The starting design is an 81-residue helical minibinder that rests its first two helices against strands and loops of its target, the molybdopterin synthase sulfur carrier subunit from Bacteroidota.

Target sequence: MAVIKYFGAVAEITQCTEEHIEVKNETLSDILEQLFKKYELQQLPIHIALNANLVSIEAETAIANTDEIALLPPFAGG

Starting design: MSRRERRRQEQRLLRTVLRQADRYVRRMLAARGRPLTRREEARADILETYIDIVFNSGVLTSSQRRALLRLRRAIRAIRAR

Both helices surround target Phe75, and helix 2 also reaches target Phe7, His47, Leu72, Pro73 and the stretch from Ala49 to Leu54. Residues belong to the binder unless marked as the target's. All structures and binding effects come from computed models of the complex, not from measurement.

## Variant 1

Val17 in helix 1 and Leu47 in helix 2 both lie against target Phe75. What do Val17Ala and Leu47Ile do?

Result: Predicted binding is reduced, and the starting design remains the parent. Ile47 keeps its contact, but Ala17 only grazes the ring. Looser packing may be the cause, though either edit could contribute.

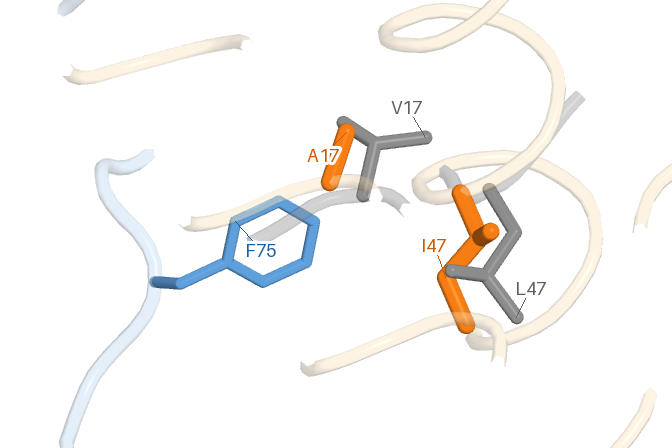
Val17Ala and Leu47Ile beside target Phe75, with old side chains gray, new ones orange and target residues blue. Dashes in these pictures mark polar contacts in a single prediction; some don't hold up in repeat predictions, and the text doesn't count them.

## Variant 2

In helix 1, Thr16 touches target Phe75, while Glu5 and Gln9 make no lasting contact. How do Glu5Ile, Gln9Leu and Thr16Gln fare?

Result: Predicted binding is improved, and this variant becomes the parent. Leu9 meets target Leu54, Gln16 stays on target Phe75, and Met1 reaches target Ser56; Ile5 remains free. The nonpolar leucine pairing is a plausible reason, but no edit is tested alone.

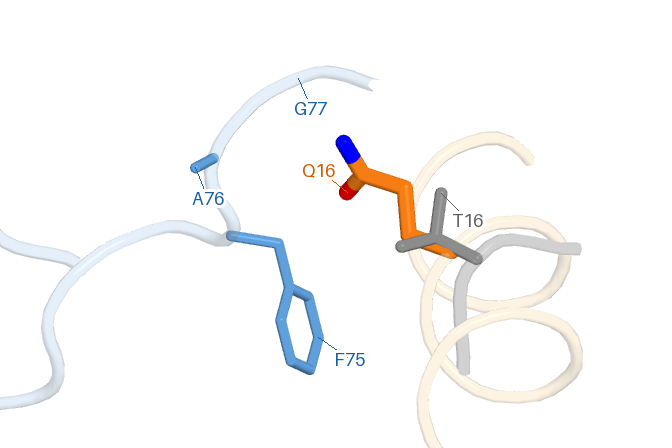
Thr16Gln near target Phe75, Ala76 and Gly77.

## Variant 3

In helix 2, Thr49 touches target Phe7 and Leu72. Tyr50 lies against target Leu72 and Phe75 and hydrogen-bonds to target His47 and the Pro73 backbone. What follows from Thr49Trp and Tyr50Ile?

Result: Predicted binding is far weaker, with no reliable placement of the binder. Isoleucine cannot make tyrosine's side-chain hydrogen bonds, and tryptophan may crowd position 49.

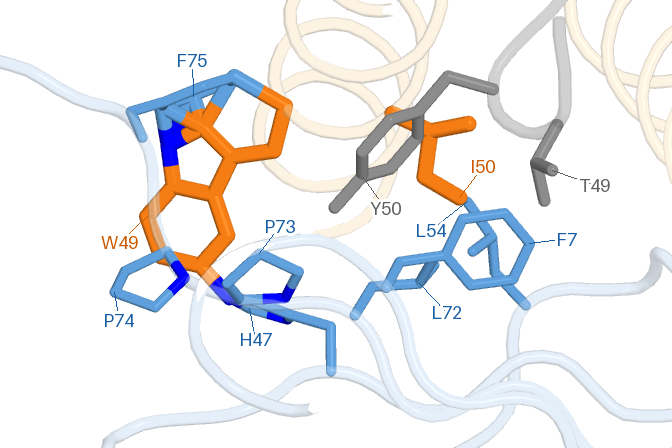
Thr49Trp and Tyr50Ile with target Phe7, His47, Leu72, Pro73 and Phe75.

## Variant 4

Val17 contacts target Phe75, and Ile46 in helix 2 contacts target Phe7. What happens with Val17Phe and Ile46Ser?

Result: The pair is predicted to weaken binding greatly, and the complex is too uncertain to assign contacts. Added bulk at 17, lost nonpolar surface at 46, or both could be responsible.

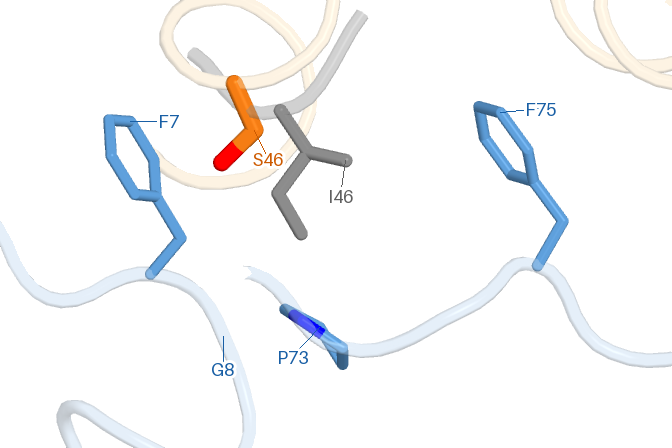
Ile46Ser, laid onto the parent's pose, near target Phe7, Gly8, Pro73 and Phe75.

## Variant 5

Gln16 and Gln20 in helix 1 touch target Phe75, while Ser63 in helix 3 is off the interface. What do Gln16Thr, Gln20Glu and Ser63Gly change?

Result: Predicted binding is weaker. Thr16 and Glu20 still touch the ring and Gly63 stays clear, so the contacts offer no explanation. A charge beside the ring or a helix-loosening glycine might be costly.

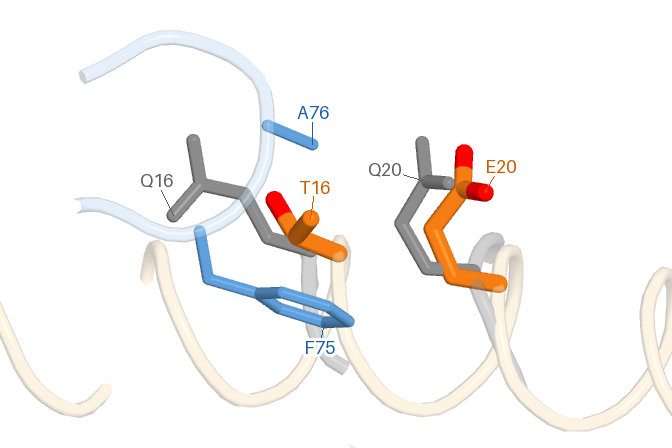
Gln16Thr and Gln20Glu beside target Phe75 and Ala76.

## Variant 6

Tyr50 hydrogen-bonds to target His47 and Pro73, and Asn56, further along helix 2, to the backbone of target Ala52. How do Tyr50Ile and Asn56Glu fare?

Result: They are expected to reduce affinity sharply, and no dependable binding arrangement emerges. Losing tyrosine's ring and hydroxyl probably matters, but glutamate also lacks asparagine's hydrogen-bond donor.

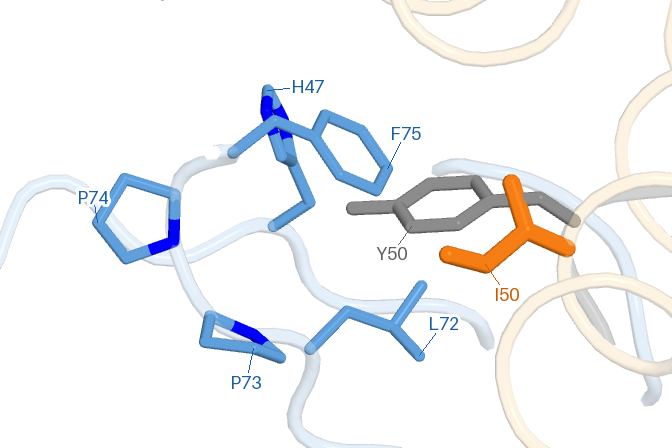
Tyr50Ile among target His47, Leu72, Pro73 and Phe75.

## Variant 7

Arg6 in helix 1 brushes target Leu54, while Tyr50 sits among target His47, Leu72, Pro73 and Phe75. What comes of Arg6Tyr and Tyr50Trp?

Result: Predicted binding is greatly reduced, leaving the binder's position unresolved. Tryptophan is aromatic but larger and without a hydroxyl, so it may fit poorly. Arg6Tyr could also contribute.

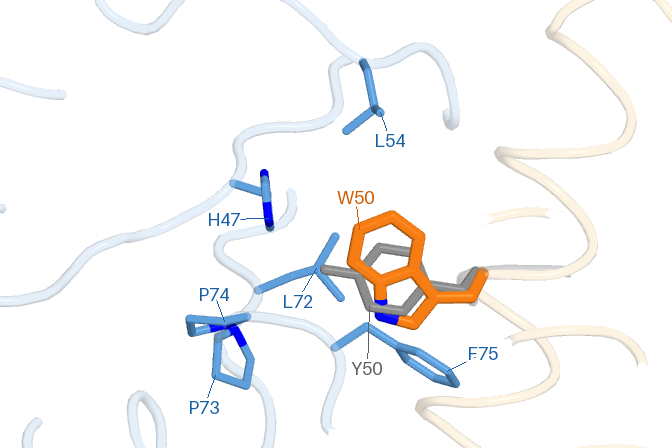
Tyr50Trp with target His47, Leu54, Leu72, Pro73 and Phe75.

## Variant 8

Gln20 rests on target Phe75, and Thr49 on target Phe7 and Leu72. What do Gln20His and Thr49Ala do?

Result: They are predicted to strengthen binding, and this variant becomes the parent. His20 touches target Phe75, binder Ala49 keeps only target Phe7, and Arg43 leaves target Phe75. The contacts alone do not explain the gain; ring-to-ring packing at 20 or an easier fit at 49 might.

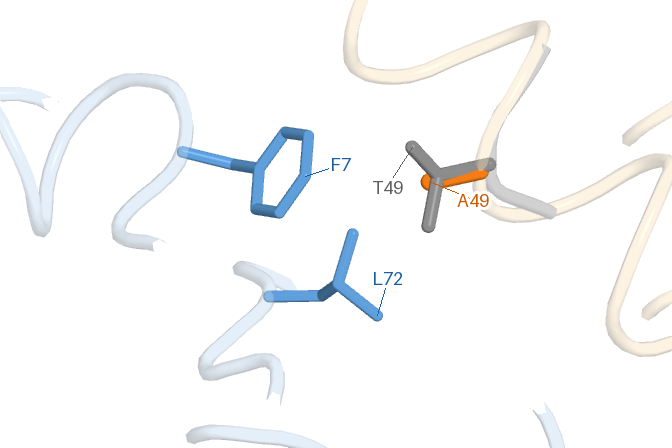
Thr49Ala beside target Phe7 and Leu72.

## Variant 9

Leu13 and His20 in helix 1 contact target Phe75, and binder Ala49 contacts target Phe7. What happens with Leu13Tyr, His20Met and Ala49Trp?

Result: Predicted binding is much weaker, and the binder finds no trustworthy placement. Both variants with Trp49 behave this way, which suggests limited room there, although each carries other edits.

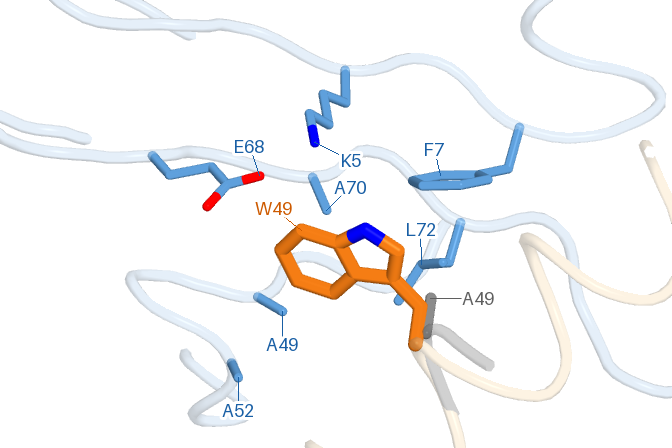
Binder Ala49Trp near target Lys5, Phe7, Ala49, Ala52 and Leu72.

## Variant 10

Val17 lies against target Phe75, and Asp45 in helix 2 against target Phe7. What is the effect of Val17Ala and Asp45Ala?

Result: The pair is expected to reduce affinity. Ala45 still meets target Phe7 and Leu13 gains target Leu54, but Ala17 scarcely reaches target Phe75. Shortening either side chain may cost useful packing.

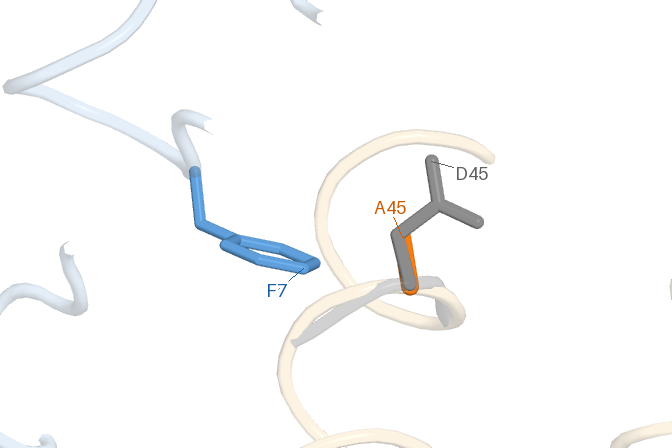
Asp45Ala beside target Phe7.

## Variant 11

Arg8 in helix 1, Arg32 in a loop and Ala42 in helix 2 have no stable target partner. How do Arg8Leu, Arg32Gly and Ala42Ser fare?

Result: Predicted binding is essentially unchanged, and the parent is kept. Ser42 grazes target Gly8 and Arg43 returns to target Phe75, while Leu8 and Gly32 stay free. These sites are probably too peripheral to matter much.

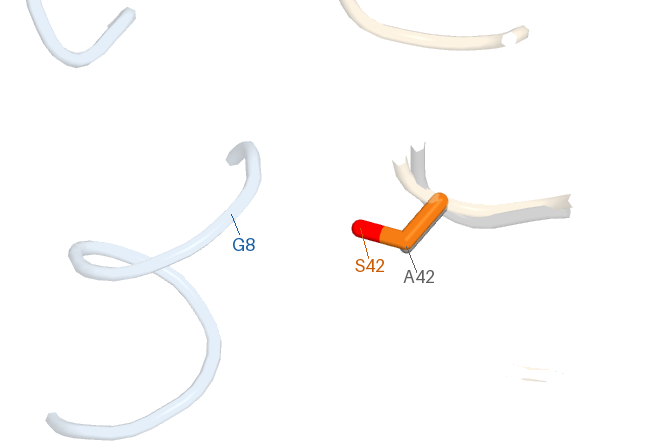
Ala42Ser near target Gly8.

## Variant 12

Leu13 touches target Phe75. Tyr50 packs against target His47, Leu72 and Phe75 and hydrogen-bonds to the target's Pro73 backbone. What follows from Leu13Met and Tyr50Gln?

Result: Predicted binding is reduced. Gln50 keeps only target Phe75, which Val17 and His20 both lose. Met13 adds target Leu54 as Leu9 leaves it. The tyrosine may help hold both helices in position.

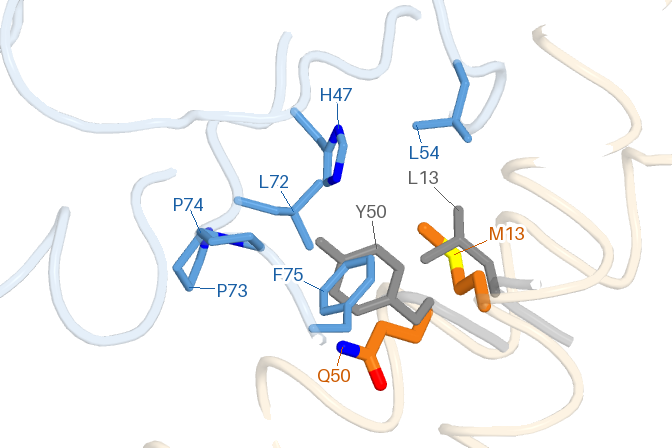
Leu13Met and Tyr50Gln with target His47, Leu54, Leu72, Pro73 and Phe75.

## Variant 13

Leu13 rests on target Phe75 and Ile46 on target Phe7. What do Leu13Ile and Ile46Thr change?

Result: Predicted binding is about the same, so the parent stays. Ile13 switches to target Leu54, and Thr46 lightly brushes target Phe7, Gly8, Leu72 and Pro73. The new contacts may offset those lost.

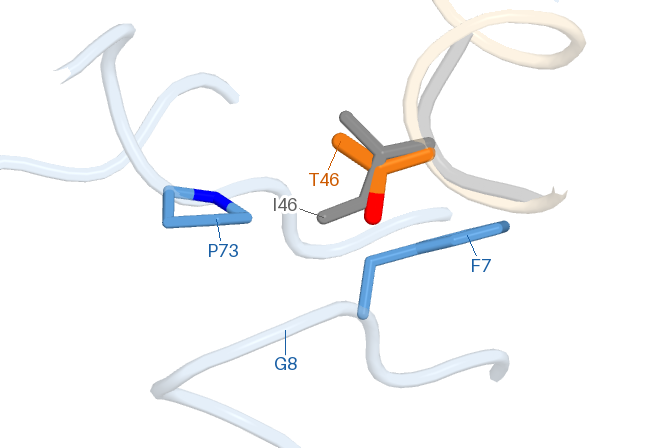
Ile46Thr near target Phe7, Gly8 and Pro73.

## Variant 14

Terminal Met1 grazes target Val55 and Ser56, Arg19 in helix 1 has no steady partner, and Asp52 in helix 2 just reaches target Ala52. What comes of Met1Leu, Arg19Leu and Asp52Pro?

Result: Predicted binding is roughly unchanged, and the edits are not kept. Neither leucine engages the target, Pro52 settles against target Ala52, and Tyr50 hydrogen-bonds to target His47. These gains may balance proline's usual cost in a helix.

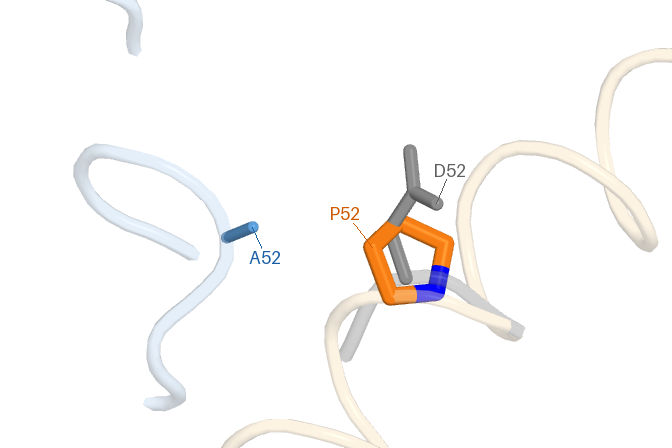
Binder Asp52Pro beside target Ala52.

## Variant 15

His20 contacts target Phe75, while Ile53 in helix 2 fits against target Ala49, Ala52 and Leu54. How do His20Tyr and Ile53Leu fare?

Result: They are predicted to weaken binding. Tyr20 keeps its contact, but Leu53 retains only target Leu54. Isoleucine's branch near the backbone may suit the target's alanines better.

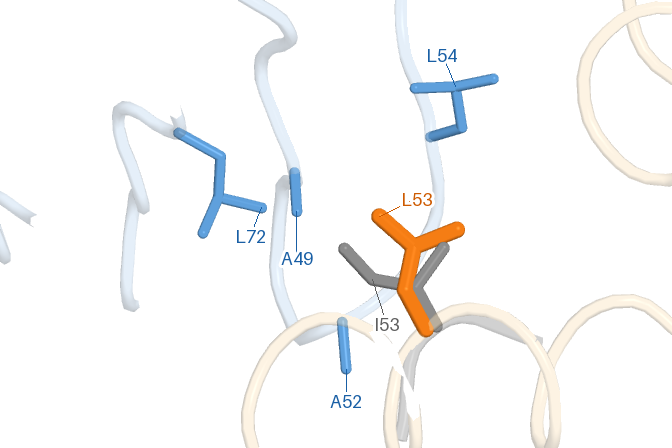
Ile53Leu among target Ala49, Ala52, Leu54 and Leu72.

## Variant 16

His20 and Tyr50 share target Phe75, and Tyr50 also engages target His47, Leu72 and Pro73. What happens with His20Tyr and Tyr50Trp?

Result: Predicted binding is far weaker. Tyr20 adds target Gly77 and Trp50 adds target Leu54, but the hydrogen bond to target Pro73 disappears and Leu9 leaves target His47. The extra packing seems unable to replace tyrosine's fit, though Tyr20 may share the cost.

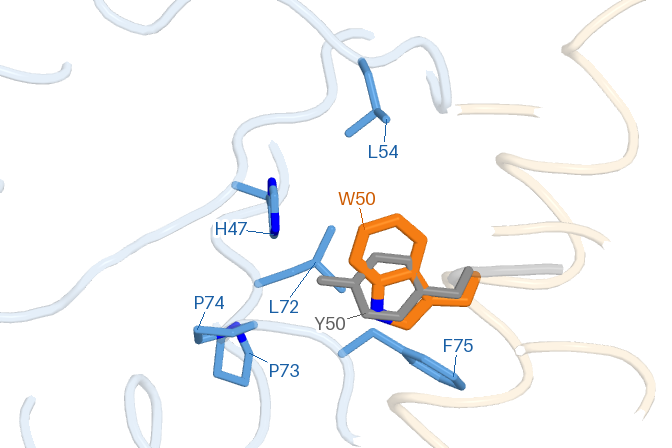
Tyr50Trp among target His47, Leu54, Leu72, Pro73 and Phe75.

## Variant 17

Val17 touches target Phe75, while Ala67 in helix 3 is outside the interface. What do Val17Ala and Ala67Arg do?

Result: Predicted binding is about unchanged, and the parent stays. Ala17 only skims the ring, Arg67 stays clear, and Leu13 gains target Leu54. Unless Arg67 compensates, the losses in variants 1 and 10 may owe more to Leu47Ile and Asp45Ala than to Val17Ala.

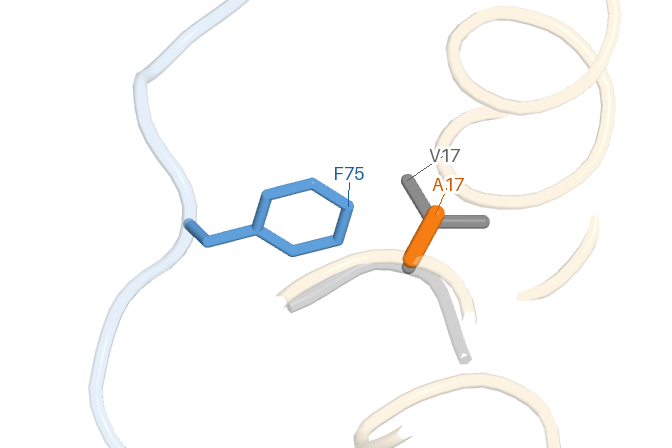
Val17Ala beside target Phe75.

## What this target wants

The best design is variant 8, carrying Glu5Ile, Gln9Leu, Thr16Gln, Gln20His and Thr49Ala. Its interface is confidently modelled, and its predicted binding is far stronger than the starting design's.

Final design: MSRRIRRRLEQRLLRQVLRHADRYVRRMLAARGRPLTRREEARADILEAYIDIVFNSGVLTSSQRRALLRLRRAIRAIRAR

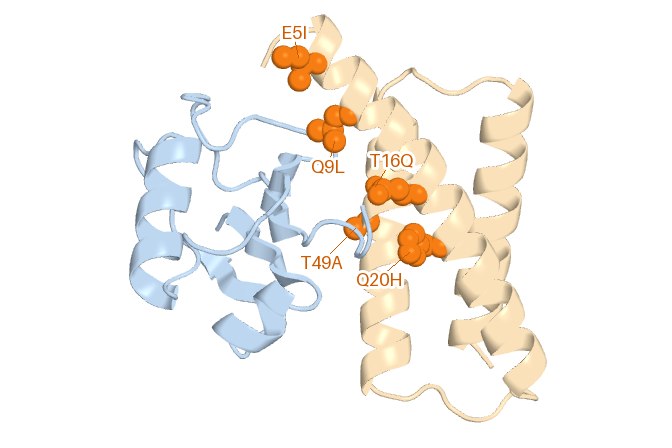
The final complex, with the target pale blue, the binder pale orange and side chains that differ from the start as orange spheres.

Edits always come in groups here, so preferences at single positions are inferences. The predictions most consistently favor tyrosine at 50, with its ring against target His47, Leu72 and Phe75 and a hydrogen bond to the target's Pro73 backbone. Around target Phe75 they favor nonpolar Leu13, Val17 and Leu47, together with polar Gln16 and His20.

Target Phe7 is covered by Asp45, a branched residue at 46 and a small one at 49. At the target's Ala52 to Leu54 loop, the favored design packs with Leu9 and Ile53 and makes backbone hydrogen bonds through Arg6 and Asn56.

The predictions argue against isoleucine, glutamine or tryptophan at 50 and tryptophan at 49. Less certainly, they disfavor aromatic bulk at 13, 17 or, as tyrosine, 20, along with serine at 46, leucine at 53 and glutamate at 20 or 56.